Q: The target is the NC1 domain of the human collagen alpha-3(IV) chain: GFVFTRHSQTTAIPSCPEGTVPLYSGFSFLFVQGNQRAHGQDLGTLGSCLQRFTTMPFLFCNVNDVCNFASRNDYSYWLSTPALMPMNMAPITGRALEPYISRCTVCEGPAIAIAVHSQTTDIPPCPHGWISLWKGFSFIMFTSAGSEGTGQALASPGSCLEEFRASPFLECHGRGTCNYYSNSYSFWLASLNPERMFRKPIPSTVKAGELEKIISRCQVCMKKR

The starting minibinder is: DDDVIARIVPLPFDDDDDDDDDDYLAVLLVGPKNVSEDEMERVFERHKDALREVLRPLYEQLRS

In silico complex, binder last:
């Protein structure tokens, strides 16, 4: 069958959509950063759902077969929940991290799942003969300050996050601690007025309380069999 | 929620060099509230090529 990953963006393990079956669940993993460049997982793939959480989920090895866990200058990024981090910026470690890390389920279906984006605030319909798996917000990419990110393919289910979050990711590093990285950026497909779609958008600053009203909506769809 | 600044920015596509008004998509860039508009612009510029690669299929659908 065809495999995809669903992310709850909460501490709840998401169910697989109707017509699909769960393979395993895990924690919503996005990417690692071990130098000036971030290298990410597509959130729609099974690589984005690790069965175990760790702040440093990777090793690096040299040509002499010597392997080490990544150092404190290396980072991992995980999709976050809506839980608020303590305002005192104290590092969070161990099991105290669980409320902040999104859960995921890898699902198997009879056909490929795709994301459809409206570029409006309306949920787009699935193509005729396709069923809806979930609805969301059109996500493009996330990056930390000073690093180069990679984007989600728009056809991928990973580009359609069920919840909008301005800072959708938790940054973790080799000391076993995580926080919301205040110098990080997220990129979303903006909604547009259909009557003005061929006009150059005017750059503008948007108030935080209005962000959900200007983000393109999306739906993940799978052909009915 | 109140700890961010957001900007809607035009993403140009370099299909031609003289008619830019019809060749943009709109991207919402969200960053830390203490970041200046100049820094937001530099972050956007750093990622323009990656954004264009991801968004090109959508751009081509709209122009067809």
């Amino acid at each position: 069958g065809f495999v995809f990953t669903r992310h709850s963006q909460t501490t709840a393990i998401p169910s697989c959509p109707e017509g699909t079956v769960p393979l395993y669940s895990g924690f919503s993993f996005l990417f690692v950063q071990g130098n000036q460049r971030a290298h990410g997982q597509d959130l729609g793939t099974l690589g984005s759902c690790l069965q175990r959480f760790t702040t440093m989920p990777f090793l690096f090895c040299n040509v002499n077969d010597v392997c080490n866990f990544a150092s404190r200058n290396d980072y991992s990024y995980w999709l976050s929940t809506p839980a608020l981090m303590p305002m005192n910026m104290a590092p969070i470690t161990g099991r105290a991290l669980e409320p902040y890390i999104s859960r995921c389920t890898v699902c198997e279906g009879p056909a490929i799942a795709i994301a459809v984006h409206s570029q409006t605030t309306d949920i787009p319909p699935c193509p005729h003969g396709w069923i809806s798996l979930w609805k969301g917000f059109s996500f493009i990419m996330f990056t930390s300050a000073g690093s180069e990110g990679t984007g989600q393919a728009l056809a991928s289910p990973g580009s359609c996050l069920e919840e909008f979050r301005a800072s959708p990711f938790l940054e973790c590093h080799g000391r076993g601690t995580c926080n919301y990285y205040s110098n990080s950026y997220s990129f979303w497909l903006a909604s547009l007025n259909p009557e003005r779609m061929f006009r150059k958008p005017i750059p503008s600053t948007v108030k935080a309380g209005e962000l959900e009203k200007i983000i393109s909506r999306c739906q993940v769809c799978m052909k009915k069999r | 929620d109140d700890d961010v600044i957001a900007r809607i920015v035009p993403l140009p596509f370099d299909d031609d060099d003289d008619d830019d008004d019809d060749d943009y998509l709109a991207v919402l860039l969200v960053g830390p509230k203490n970041v200046s508009e100049d820094e937001m612009e530099r972050v956007f510029e750093r990622h323009k090529d990656a954004l264009r690669e991801v968004l090109r299929p959508l751009y081509e659908q709209l122009r067809s």

A: All structures and binding effects here are computed predictions, not measurements.

Q: Does Arg7Asp/Pro10Tyr/His47Ser reduce the binder's affinity for the target?

A: Yes, it is predicted to, so the start remains the working design. Originally, binder Arg7 hydrogen-bonds to target Thr205, and Pro10 rests on target Lys200, Pro201 and Pro203. His47, in the binder's helix, lies against target Met141, Thr143 and Phe187 and hydrogen-bonds to a target loop. The variant cannot be placed reliably, and no single swap can be blamed.

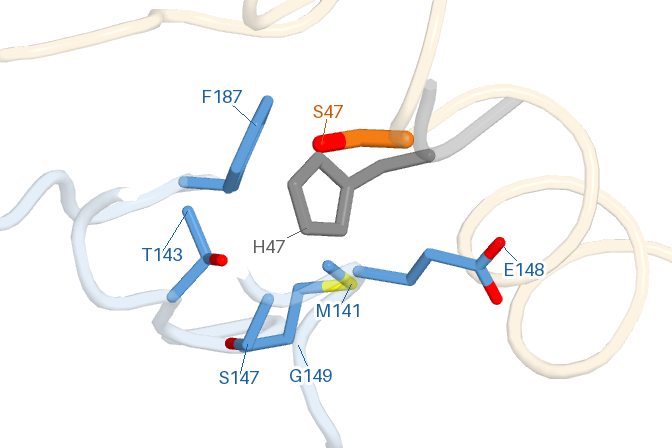
His47Ser, with the old side chain gray and the new orange, near target residues in blue, including Met141, Thr143 and Phe187. Dashes in these pictures mark polar contacts in a single prediction; the text counts only contacts that most of the models share.

Q: With Val4Thr/Leu29Asn/Arg63Lys, is binding tightened or loosened?

A: Seemingly neither, in the model, and the swaps are dropped. Thr4, in the binder's first strand, adds a backbone hydrogen bond to target Ala208. In the second strand, Asn29 keeps leucine's contact with target Phe187 but loses Tyr185, while binder Lys63 only grazes target Phe198. Gains and losses may cancel.

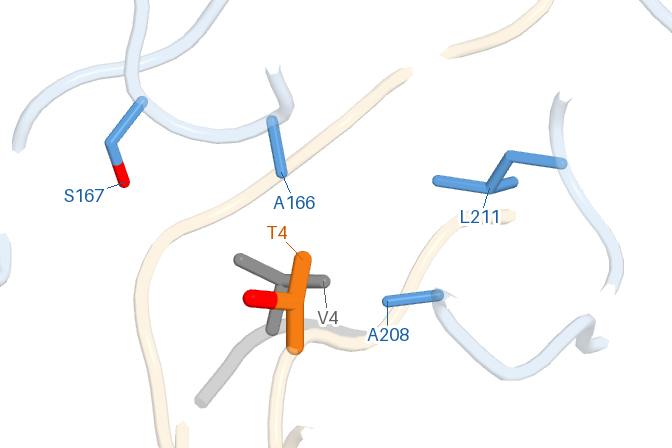
Val4Thr beside target Ala166 and Ala208.

Q: Any binding penalty from Tyr24Val/Val30Ile?

A: None is predicted, and no bonus either, so the working design stands. In the binder's second strand, the larger Ile30 reaches target Phe164 and Trp188 as well as Ala166. Binder Val24, however, gives up tyrosine's hold on target Lys200 and Pro201.

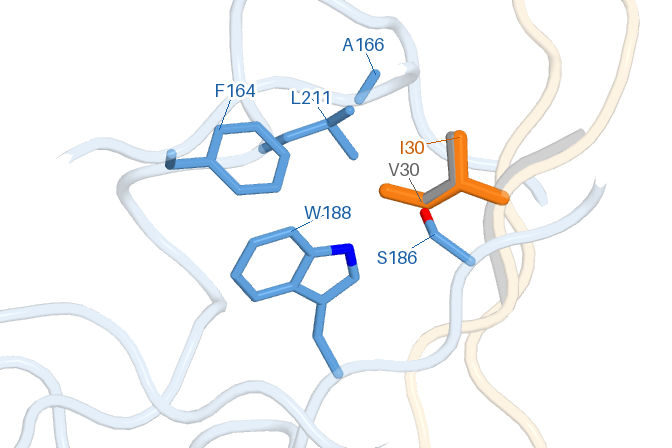
Val30Ile with target Phe164, Ala166 and Trp188.

Q: Is the Ala50Leu variant a stronger binder than the working design?

A: No, it is computed to be equivalent and is set aside. Leucine extends from the helix to target Met141, where alanine has no lasting contact, but binder Val54 loses target Gly151.

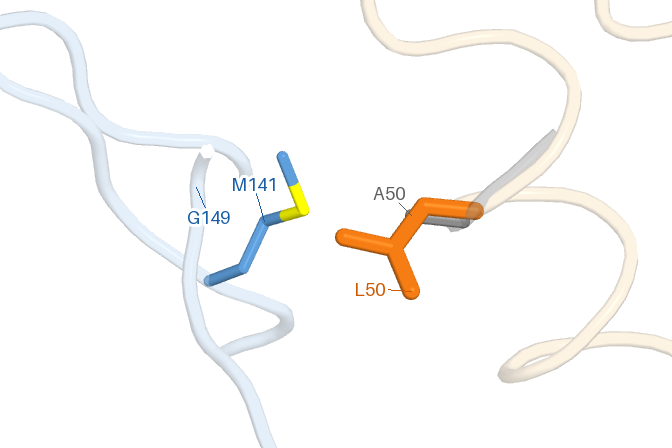
Ala50Leu near target Met141 and Gly149.

Q: Is Tyr24His/Val30Ile harmful or helpful to the complex?

A: Slightly helpful, by prediction, and it becomes the working design. Binder Ile30 again reaches target Phe164 and Trp188, while His24 preserves the contacts with target Lys200 and Pro201. Only position 24 separates this from Tyr24Val/Val30Ile, suggesting that a flat ring suits that target loop better than a short, branched side chain.

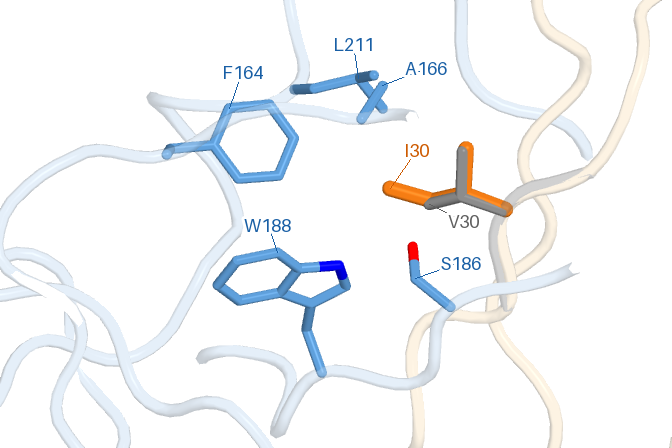
Val30Ile among target Phe164, Ser186, Trp188 and Leu211.

Q: Does Asp23Tyr reduce the binder's affinity?

A: No, it slightly raises the predicted affinity and is kept. This binder loop position leans on target Phe198 before and after, and binder Glu37 loses its hydrogen bond to target Thr205. The contacts alone don't explain the gain.

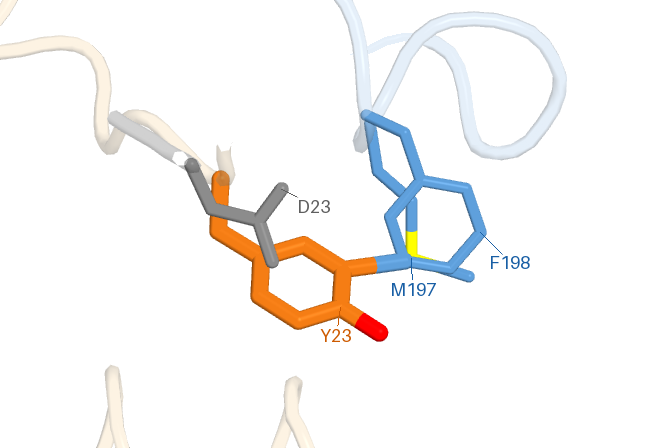
Asp23Tyr beside target Met197 and Phe198.

Q: With Asp3Asn/Ala6Gly/Val54Ile, is binding tightened or loosened?

A: Tightened, by the look of the prediction, and all three carry forward. Binder position 3 still has no lasting contact, and Gly6 retains the backbone hydrogen bond to target Val206. In the helix, Ile54 keeps target Ile140 and Gly151 but leaves Gln152, while binder Ile30 gains target Leu211. These small shifts single out no swap as the cause.

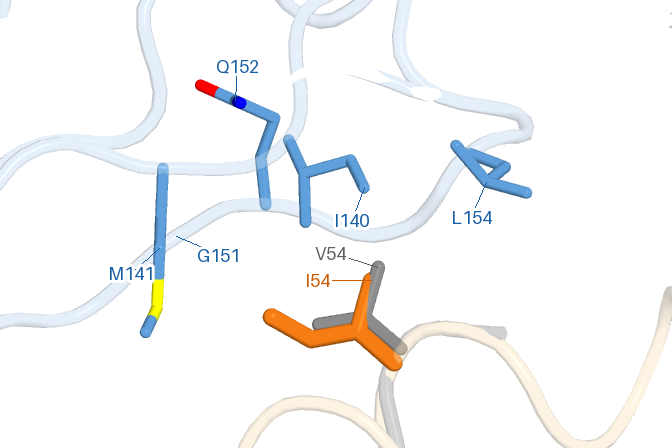
Val54Ile near target Ile140, Gly151 and Gln152.

Q: Any binding penalty from Glu37Gln?

A: None is expected, nor any bonus, so glutamate stays. By this step binder Glu37 only brushes target Thr205, and glutamine finds no regular partner. The charge probably matters little here.

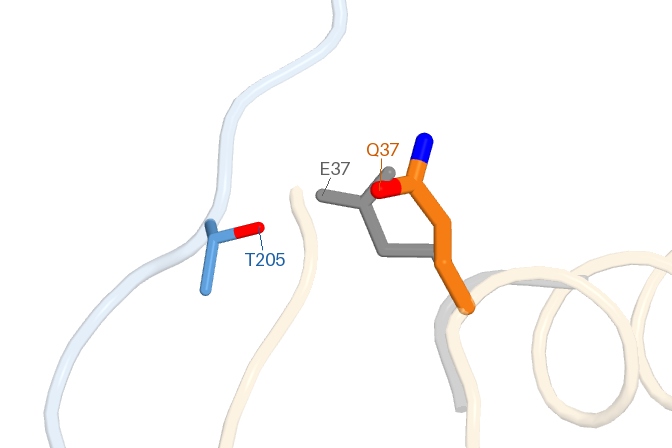
Glu37Gln with target Thr205.

Q: Is Arg7Asn/Leu51Phe/Ile54Ala/Leu58Ser a stronger binder than the working design?

A: No, it is predicted to be far weaker and is discarded. Binder Asn7 loses the hydrogen bond to target Thr205. Along the helix, Phe51 adds target Ile140, but Ala54 loses it, and Ser58 only skims target Leu154, where leucine also covers Gln119 and Leu189. Stripping large hydrophobic side chains from this face is a plausible cause, though the swaps cannot be separated.

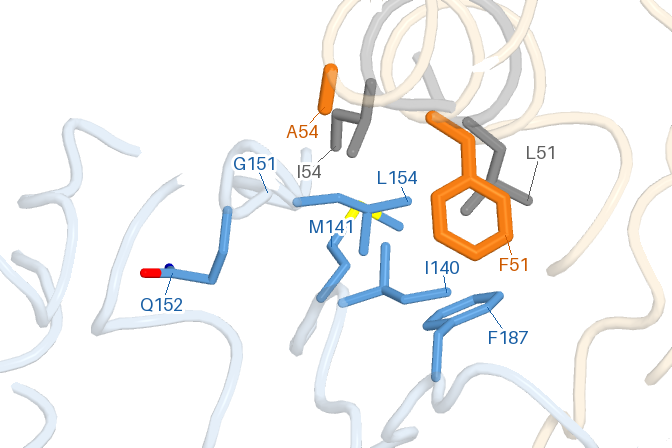
Ile54Ala and Leu51Phe with target Ile140, Met141, Gly151 and Phe187.

Q: Is Tyr23Leu harmful or helpful to the complex?

A: Harmful, in the model, so tyrosine stays. Both side chains meet target Met197 and Phe198, but binder Pro10, Ala26 and Val27 lose target Lys200, Pro201 and Phe187, respectively. Leucine may shift how the strands sit, at a cost that a new salt bridge from binder Asp17 to target Lys200 doesn't repay.

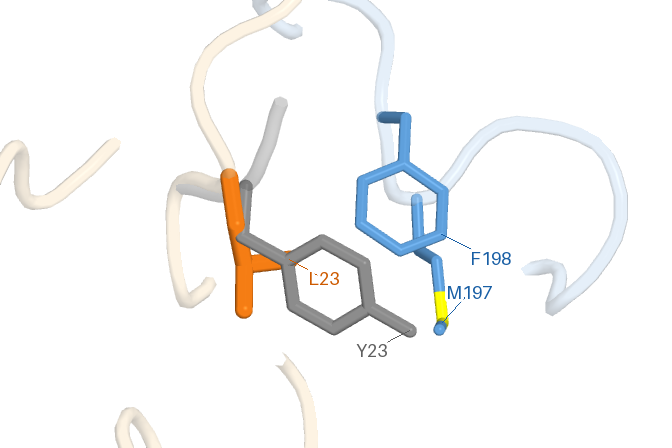
Tyr23Leu beside target Met197 and Phe198.

Q: Does Asp21Glu/Leu25Met/Glu53Arg reduce the binder's affinity?

A: No, computed affinity rises slightly, and this becomes the working design. Glu21, in the binder's loop, now brushes target Phe198. Met25, in the second strand, adds a light touch on target Leu189, and binder position 53 still has no lasting contact. Such faint changes leave the gain unexplained.

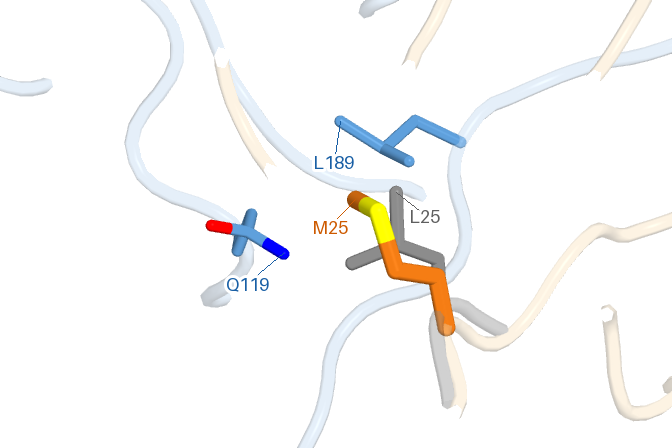
Leu25Met near target Gln119 and Leu189.

Q: With Pro32Asn/His47Phe, is binding tightened or loosened?

A: Loosened, the prediction suggests, and neither is kept. Binder Pro32 sits against target Asn183 and Tyr185, whereas asparagine only grazes the former. Binder Phe47 fills much the same site as histidine but cannot hydrogen-bond to the backbone of target Gly149. Either loss could be responsible.

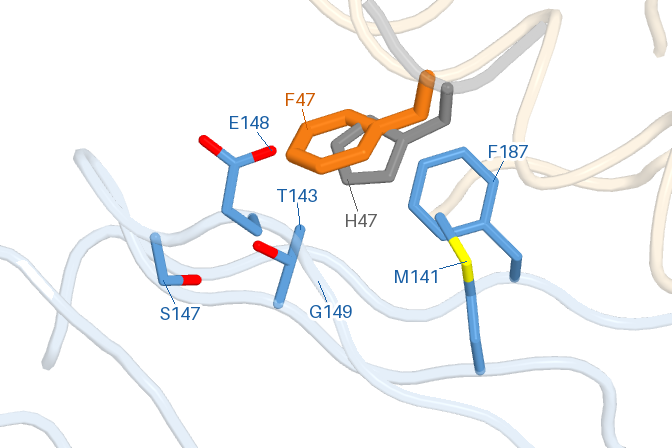
His47Phe among target Met141, Thr143, Gly149 and Phe187.

Q: Any binding penalty from Val4Thr/Val9Leu/Tyr23Asn?

A: None is modelled, and no bonus, so the working design is unchanged. Binder Thr4 keeps target Ala166 but loses Ala208, Leu9 just reaches target Pro203, and Asn23 has a lighter touch on target Phe198 than tyrosine. Binder Ala26 also loses its backbone hydrogen bond to target Ala190, while Glu21 gains one to target Lys200.

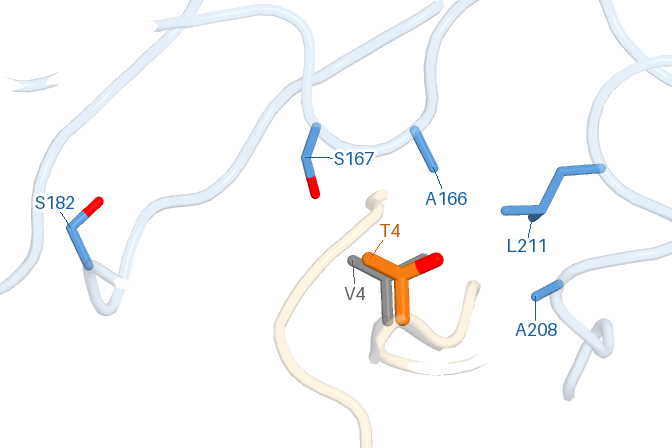
Val4Thr with target Ala166, Ala208 and Leu211.

Q: Is Asp20Gly/Asp22Glu/His24Thr a stronger binder than the working design?

A: No, it is predicted to be weaker and is dropped. Binder loop positions 20 and 22 make only glancing contacts either way, but Thr24 largely lets go of target Lys200 and Pro201. That echoes valine at this position and fits a preference for a ring, although the loop swaps may contribute.

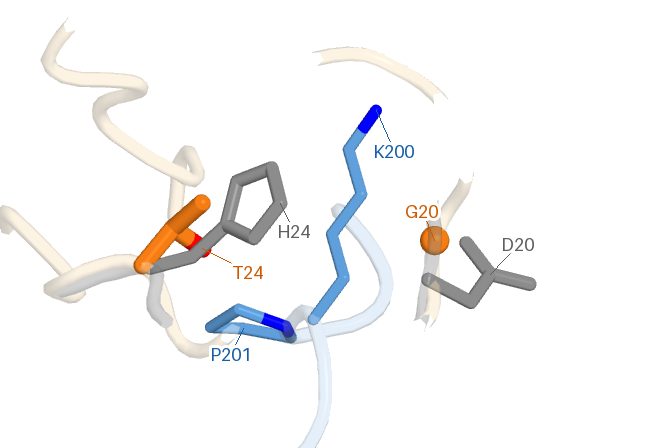
His24Thr and Asp20Gly near target Lys200 and Pro201.

Q: Is Val4Thr/Tyr23Asn/Gln61Arg/Ser64Gln harmful or helpful to the complex?

A: Slightly helpful, as computed, and the swaps are kept. Binder Thr4 again loses target Ala208, and binder positions 61 and 64 still lack lasting contacts. However, binder Asn23 and His24 now form backbone hydrogen bonds with target Phe198, and binder Tyr59 and Leu62 settle against it. Val4Thr/Tyr23Asn is neutral alongside Val9Leu, so the benefit seems to depend on the combination.

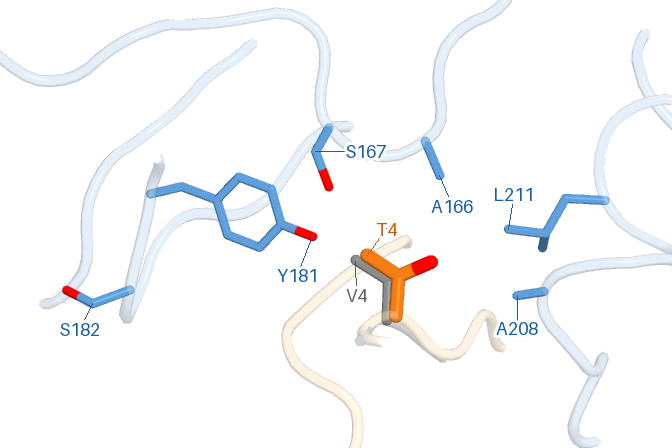
Val4Thr near target Ala166, Ser167 and Ala208.

Q: Which design comes out best overall?

A: The one from that step, predicted to bind far better than the start, with a confidently modelled interface. It carries Asp3Asn/Val4Thr/Ala6Gly/Asp21Glu/Asp23Asn/Tyr24His/Leu25Met/Val30Ile/Glu53Arg/Val54Ile/Gln61Arg/Ser64Gln.

Its sequence is: DDNTIGRIVPLPFDDDDDDDEDNHMAVLLIGPKNVSEDEMERVFERHKDALRRILRPLYERLRQ

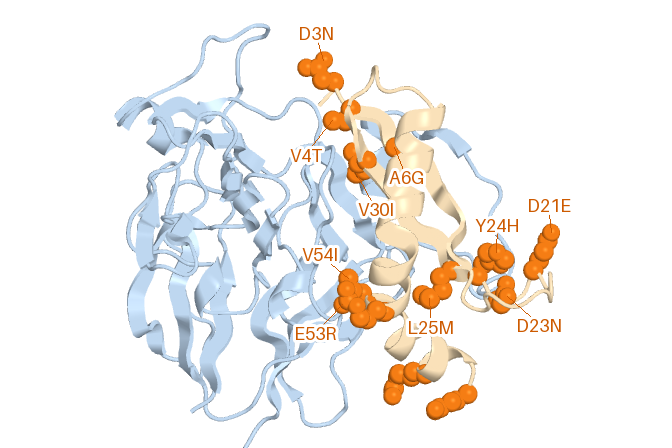
The final complex, with the target pale blue, the binder pale orange and side chains that differ from the start as orange spheres.

Q: What does this target want from a binder?

A: The predictions favor strands that pair with its backbone: binder Gly6 and Ile8 with target Val206 and Ser204, and binder Ala26, Leu28 and Ile30 with target Ala190, Trp188 and Ser186. Hydrophobic side chains accompany that pairing, notably binder Leu28 and Ile30 against target Trp188 and Leu211.

On the binder's helix, they favor bulky aliphatic residues at 51, 54, 55 and 58, covering target Ile140, Met141, Leu154 and Leu189, and histidine at 47, which offers both a ring and a hydrogen bond. The target loop from Phe198 to Pro203 appears to suit a ring at binder position 24 and proline at 10, with tyrosine or, in some combinations, asparagine at 23.

They disfavor leucine at binder position 23. Less certainly, since these swaps come in groups, they argue against small or polar residues at 54 and 58, short branched ones at 24, and replacing binder Arg7, Pro32 or His47.